The starting design is an 83-residue helical minibinder that lays its first two helices against an HTH hxlR-type domain-containing protein from Candidatus Micrarchaeota.

Target sequence: MEKTDFSDEDLAYIKNIATVFSQKWTMKIVLKLNSDGDSGMGFNELMKNLDSISAAVLSSRLKILQKWGYLEREVRTGPPTRTSYRLSMKGRDLIKVANFVLAHRGKTRVGTEMLNNTSF

Starting binder sequence: NSEEEDRLEFKIMANLLFILIDLGEEALKKGGSEKLVEIIAEVMKIFEANFPEDELDDEQKKEKEELRKRLEELMKKVEEANQ

Predicted structure:
């Protein structure tokens, strides 16, 4: 019996990741945080690493990602106050989903053409 | 380098939709879930809203039209199966 039954929770998850994947910058933020490992990145550091993003857009995207549990925000008080952002375990799983989707070579023409063009 | 950025999000969403439509077609063969097809239609609406035609190159327009056609055919088959 093939597994094609989806719970309401599964379907809500599909909608949520589609929203995250479709918004400009969100996956690039996730990927950048992943490449930096477990140390996390500050707001200004992220802005420097994400060419041409505005502070307002970055703040908005970080809030959405935090709200949905894909990243964690840490604030250290002091002079100066420091804020850093790290991927949660759920955020790392999002990368696995994105990698699967980008690597899909099955019966979709989009996936096959994209990978072929990248190779050449 | 906004063209590369638009290509990434577009490629992820397009690939996701092709995968979901494939799953919807398989589900229909097995007596499938109308809920899955409804979610695919919602994902397509998100895709349309975030990648309007005037921001796409010719290849992206072709990919988007193919997705639109496949979803329309899937939705028709679901309606026929319910009648």
């Amino acid at each position: 019996m093939e597994k094609t039954d989806f719970s309401d929770e599964d379907l809500a998850y599909i909608k949520n990741i589609a929203t995250v994947f479709s918004q400009k910058w969100t996956m690039k933020i996730v990927l950048k945080l992943n490449s930096d490992g477990d140390s996390g990145m500050g707001f200004n550091e992220l802005m420097k690493n994400l060419d041409s993003i505005s502070a307002a857009v970055l703040s908005s995207r970080l809030k959405i990602l935090q709200k949905w549990g894909y990243l964690e925000r840490e604030v250290r008080t002091g002079p100066p106050t420091r804020t850093s952002y790290r991927l949660s375990m759920k955020g790392r799983d999002l990368i696995k989903v994105a990698n699967f989707v980008l690597a899909h070579r099955g019966k979709t023409r989009v996936g096959t053409e994209m990978l072929n063009n990248t190779s050449f | 380098n906004s063209e590369e950025e638009d290509r990434l999000e577009f490629k992820i969403m397009a690939n996701l939709l092709f995968i979901l439509i494939d799953l919807g077609e398989e589900a229909l063969k097995k007596g499938g879930s109308e809920k899955l097809v409804e979610i695919i239609a919602e994902v397509m609406k998100i895709f349309e809203a975030n990648f309007p035609e005037d921001e796409l190159d010719d290849e992206q327009k072709k990919e988007k039209e193919e997705l639109r056609k496949r979803l329309e055919e899937l939705m028709k088959k679901v309606e026929e199966a319910n009648q």

Binder helix 1 sets Leu8, Ile12, Met13, Leu16 and Ile19 against a nonpolar surface that includes target Ala18, Phe21, Val101 and Leu102. Helix 2 covers target Phe6, Leu11 and Ile14, and its Lys35 and Glu42 form salt bridges with target Asp8 and Lys15. All structures and outcomes here come from computation, not from an assay. Each design is made from, and compared with, the best one so far, called the template.

The first design, Ile12Lys + Ile46Thr, scores far below the starting template. In helix 1, Ile12 rests against target Phe21 and Leu102, while Ile46 in helix 2 only grazes the target. The variant cannot be placed reliably, so its contacts are unknown. Burying a charge in a nonpolar patch is a likely cause, although the two changes are not tested apart.

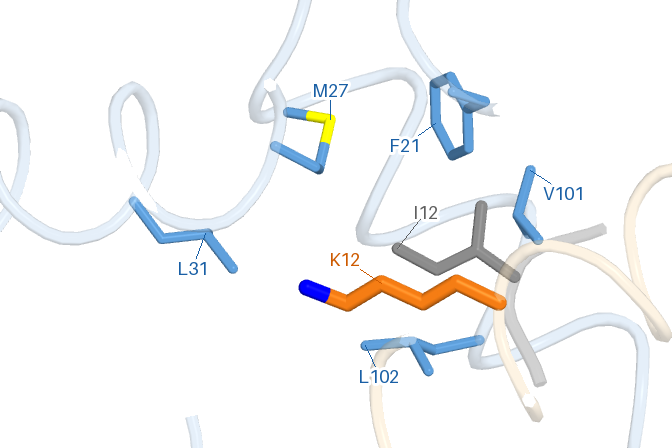
Ile12Lys beside target Phe21 and Leu102, with the old side chain in gray, the new one in orange and target residues in blue. Throughout, dashed lines are the polar contacts of just the one model drawn; the description keeps to bonds found in a majority of the models.

Lys11Asn + Glu42Val is predicted to impair binding. Lys11 in helix 1 leans on target Leu102, which the shorter asparagine hardly reaches, and valine in helix 2 cannot keep the salt bridge from Glu42 to target Lys15. Binder Asn50 also loses its hydrogen bond to target Ser22. New contacts from binder Glu5 and Glu9 apparently do not make up for these losses.

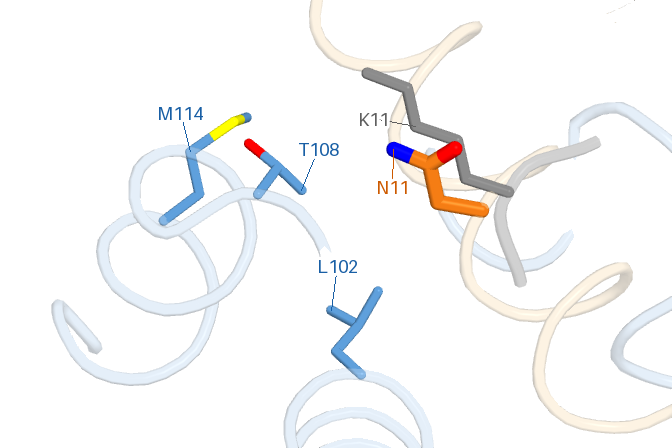
Lys11Asn with target Leu102, Thr108 and Met114.

With Ile19Met + Leu28Pro, the modelled interaction gets stronger, and both changes enter the template. Position 19 in helix 1 keeps its contact with target His104 and trades Val101 for Phe100, perhaps because unbranched methionine reaches farther. Position 28 lies in a loop and has no lasting target contact as either residue, so any contribution from proline is probably indirect. Neither change can be credited alone.

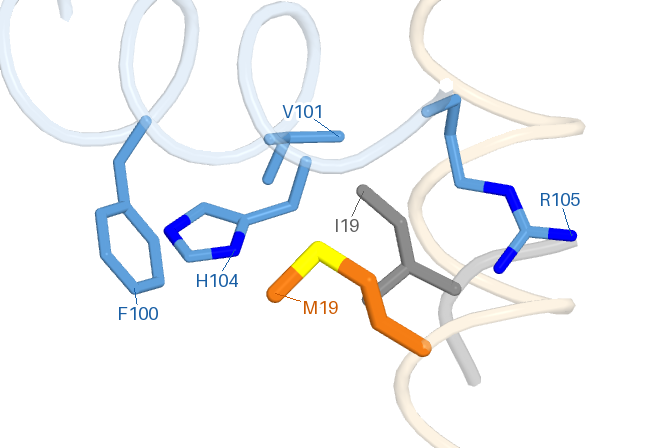
Ile19Met among target Phe100, Val101, His104 and Arg105.

Leu36Ile + Ile46Asn, both in helix 2, is predicted to destabilize the complex severely. Either side chain at position 36 touches target Phe6. Ile46, which in this template lies against target Lys15 and Ala18, gives way to an asparagine that merely brushes Ser22, and the binder shifts. Both designs with a polar residue at 46 fare very poorly, suggesting a need for a nonpolar one, though each carries a second change.

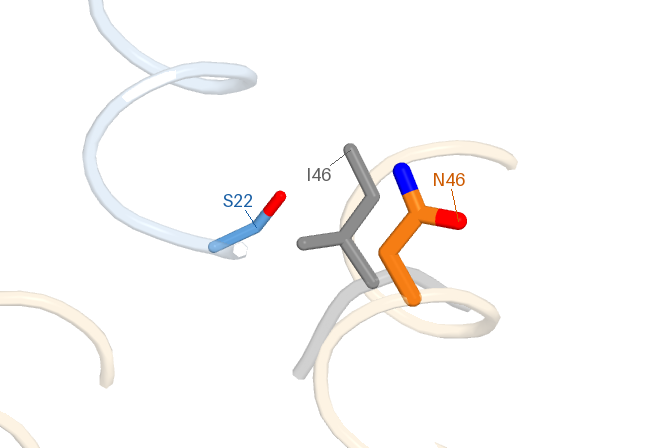
Ile46Asn near target Ser22, with the old binder laid onto the new pose.

Met13Gly + Met19Phe, both in helix 1, scores above the template and replaces it. Met13 touches target Ala18, Phe21 and Ser22, whereas glycine scarcely meets Phe21. Phe19 keeps target Phe100 and exchanges His104 for Val110, Gly111 and Met114. The binder settles differently, with its Asp6 pairing with target Lys28 and its Glu9 reaching Trp25 and the backbone of Thr26. The broad ring, the room freed at position 13, or both may favor this arrangement.

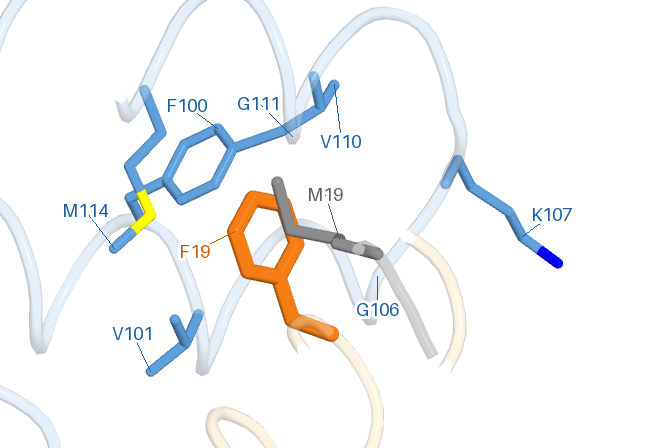
Met19Phe with target Phe100, Val110, Gly111 and Met114.

Phe18Lys makes the modelled interaction weaker. The helix 1 phenylalanine lies against target Arg105, while lysine finds no stable partner. An aromatic face suits the flat, positive end of arginine, so the change plausibly replaces a favorable contact with repulsion between like charges.

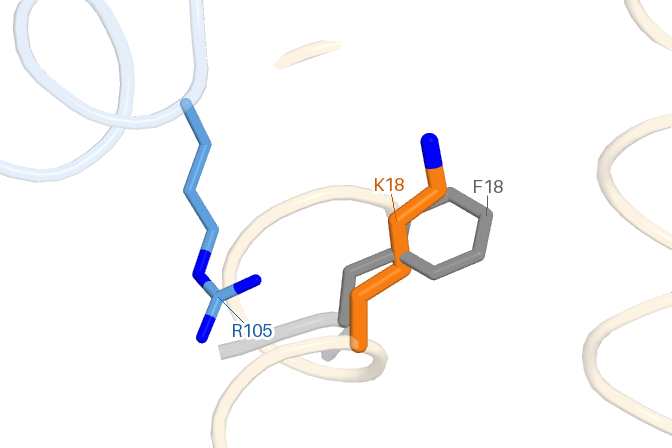
Phe18Lys next to target Arg105.

Glu26Ser leaves predicted binding essentially unchanged and is not kept. Glu26, near the end of helix 1, touches and hydrogen-bonds to target Thr108, and serine gives up that contact. The bond seems to be worth little, as is common where water can satisfy both partners.

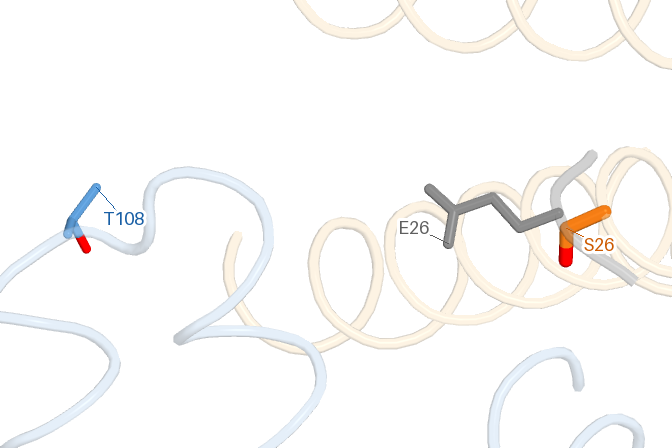
Glu26Ser alongside target Thr108.

Phe18His + Gly32Thr scores below the template. Histidine still lies against target Arg105, and Thr32 in helix 2 adds a hydrogen bond to target Asp5 and a contact with Phe6, where glycine offers almost nothing. However, binder Leu20 and Leu36 both lose touch with target Ile14. That lost nonpolar packing may outweigh the additions, or histidine may be a poorer partner for arginine.

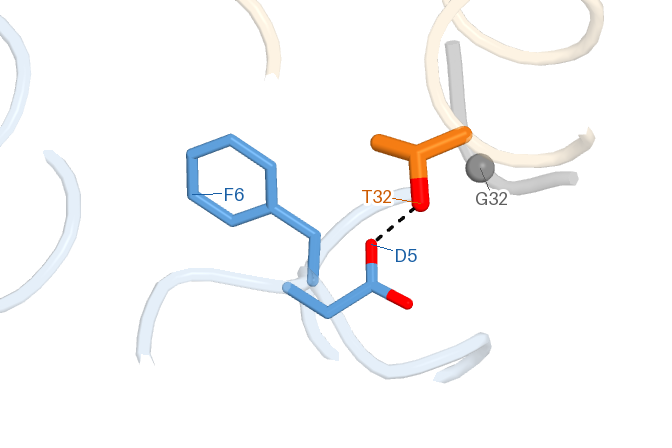
Gly32Thr with target Asp5 and Phe6.

Leu23Met scores about level with the template, which keeps its leucine. Both side chains reach target Phe6 from helix 1, but only leucine also touches Leu115. That second contact appears dispensable.

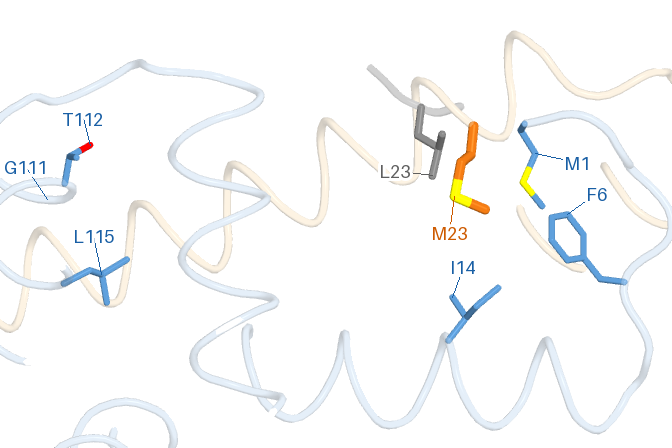
Leu23Met amid target Phe6, Ile14 and Leu115.

With Glu5Asp + Ile39Phe, the modelled interaction gets much weaker. Position 5 in helix 1 only skims the target as either acid. In helix 2, Ile39 fits against target Leu11 and Lys15, whereas phenylalanine meets Ile14, Lys15 and Ala18. Binder Leu16, Leu20 and Leu36 lose their contacts with target Ile17, Ile14 and Leu11, respectively. The ring may be crowding out its neighbors, though its effect is not isolated.

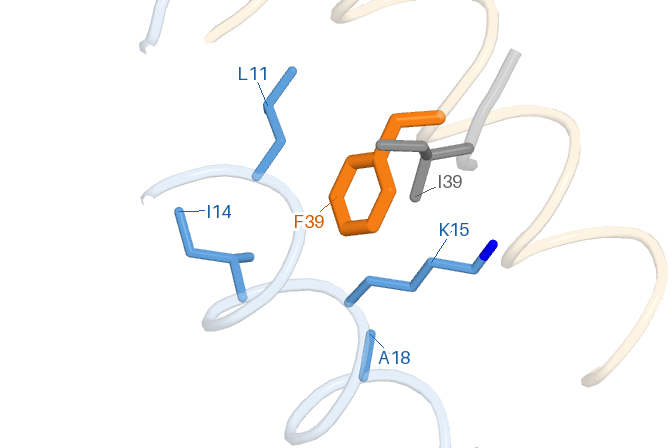
Ile39Phe facing target Leu11, Ile14, Lys15 and Ala18.

Leu16Phe is predicted to improve binding and joins the template. From the middle of helix 1, phenylalanine retains leucine's contacts with target Ile17, Ala18, Phe21 and Val101 and extends to Val97. The larger side chain probably fills this nonpolar hollow more fully. The gain comes even though binder Glu9 lets go of target Met27, and binder Leu36 of target Ile14.

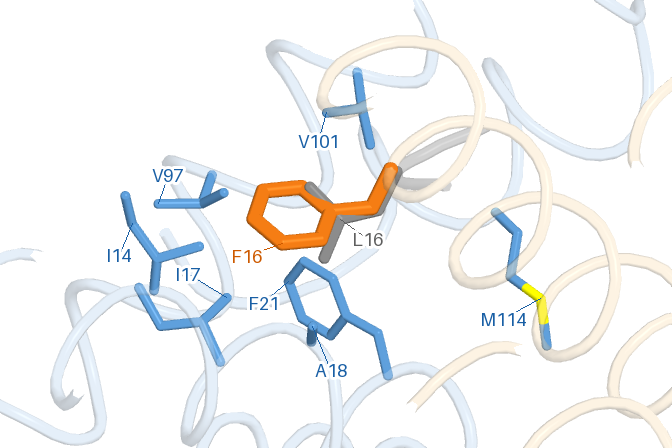
Leu16Phe among target Ile17, Ala18, Phe21, Val97 and Val101.

Asp6Ser makes little difference to the modelled interaction, and aspartate stays. Early in helix 1, its salt bridge with target Lys28 becomes a hydrogen bond from serine to the same lysine. A neutral polar partner seems to serve about as well as a charged one here.

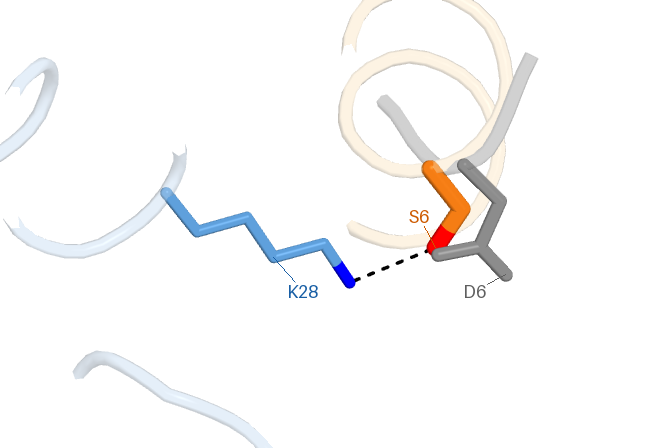
Asp6Ser beside target Lys28.

Glu9Asp + Phe18Tyr, both in helix 1, is predicted to destabilize the complex. Aspartate preserves the contacts with target Lys24 and Trp25, including the hydrogen bond to the Trp25 backbone, but no longer reaches Lys28. Tyrosine rests on target Arg105 as phenylalanine does. The shorter acid is a plausible cause, but a cost from the added hydroxyl cannot be excluded.

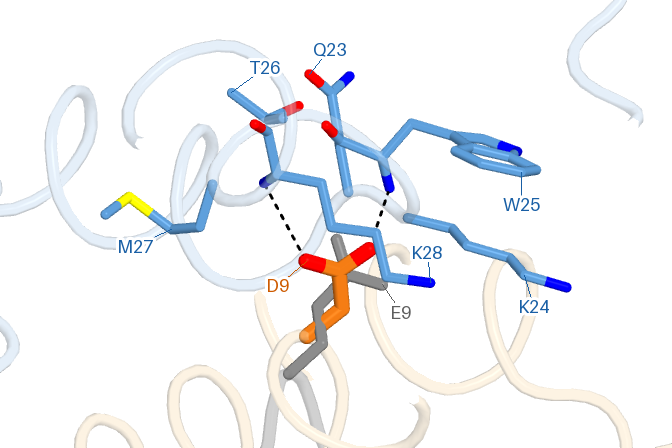
Glu9Asp with target Lys24, Trp25 and Lys28.

Glu9Lys scores below the template. Lysine leaves the glutamate's site among target Lys24, Trp25 and Lys28, giving up the backbone hydrogen bond, and lies on Met27 and Leu31 instead. The salt bridge from binder Asp6 to target Lys28 also disappears. This lysine-bearing stretch of the target probably welcomes an acid and repels another positive charge.

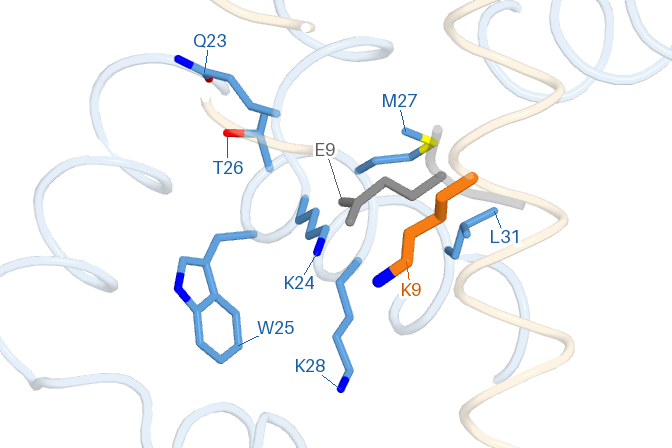
Glu9Lys with target Lys24, Trp25, Met27, Lys28 and Leu31.

Leu23Phe has no clear effect on predicted binding and is not carried forward. The ring touches target Phe6 as leucine does, while binder Lys30 loses its packing against target Thr4. With leucine, methionine and phenylalanine performing alike, this helix 1 position looks tolerant of different nonpolar shapes.

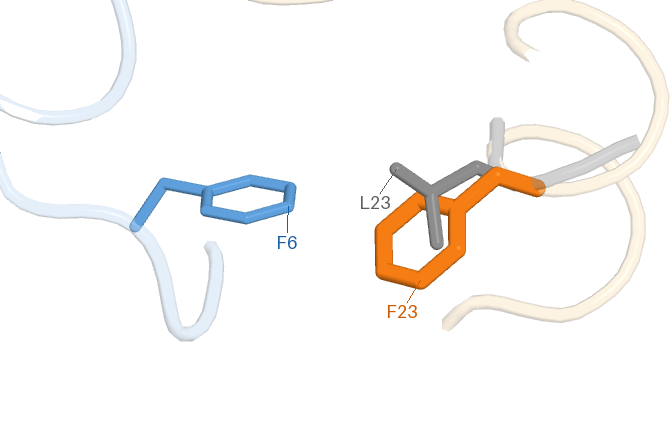
Leu23Phe next to target Phe6.

Glu4Asn + Leu20Ser, both in helix 1, is predicted to impair binding greatly. Glu4 has only glancing contact with target Val110 and Met114, while Leu20 sits against target Ile14. No dependable arrangement of the complex emerges for the variant. A small polar serine may leave a gap in the nonpolar interface or unsettle the binder's own packing, but the cost cannot be assigned to it alone.

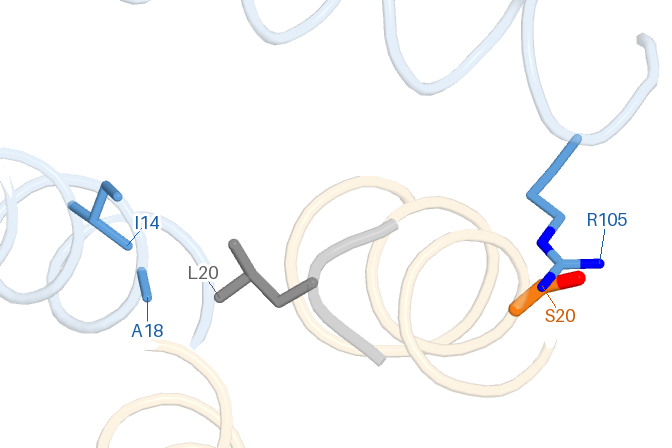
Leu20Ser near target Ile14 and Ala18, with the variant laid onto the earlier design's pose.

Phe16Met + Phe18Glu scores about the same as the template, and neither helix 1 change is adopted. Methionine holds on to target Ala18 and Phe21 but loses Ile17, Val97 and Val101, and glutamate has no persistent contact with target Arg105. The contacts do not explain why so little changes. Longer-range attraction between glutamate and arginine could compensate, which would fit the poorer result with lysine at 18.

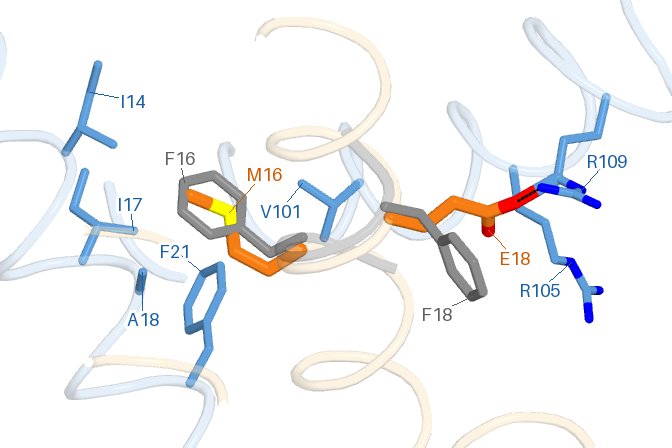
Phe16Met + Phe18Glu with target Ile17, Ala18, Phe21, Val101 and Arg105.

The best design overall carries Met13Gly + Leu16Phe + Ile19Phe + Leu28Pro. It scores far above the starting design, and its interface is predicted with confidence.

Final binder sequence: NSEEEDRLEFKIGANFLFFLIDLGEEAPKKGGSEKLVEIIAEVMKIFEANFPEDELDDEQKKEKEELRKRLEELMKKVEEANQ

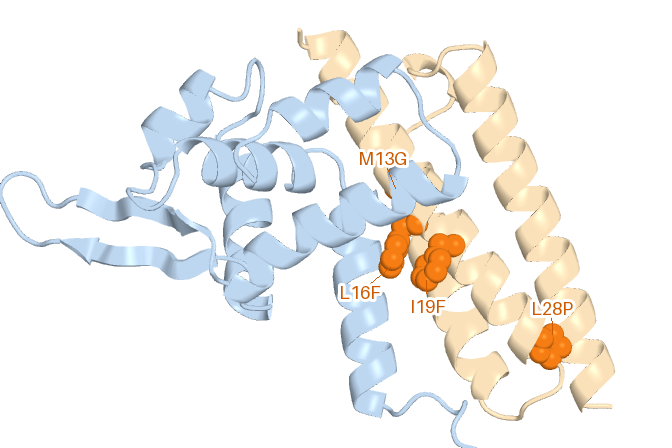
The whole final complex, with the target in pale blue, the binder in pale orange and side chains that differ from the start as orange spheres.

The predictions favor a binder with a continuous nonpolar face on helix 1: Ile12 against target Phe21 and Leu102, Phe16 reaching from Ile17 to Val97, Phe19 on Phe100, and Leu20 on Ile14. Only Phe16 is shown to help on its own, since Phe19 arrives with Gly13, and Pro28 with Met19. On helix 2, they favor medium-sized aliphatic side chains, with Ile39 on target Leu11 and Lys15 and Ile46 by Ser22.

Around that core, the favored binder residues suit the target's positive charges: glutamate at 9 by target Lys24 and Lys28, phenylalanine at 18 by Arg105 (glutamate is tolerated alongside Met16), and probably glutamate at 42 by Lys15. Binder positions 6 and 26 accept serine, and 23 accepts other large nonpolar residues. Lysine at 9 or 18 is best avoided. So, on the evidence of paired changes, are polar residues at 12, 20 or 46 and a bulky ring at 39, which accompany the largest predicted losses.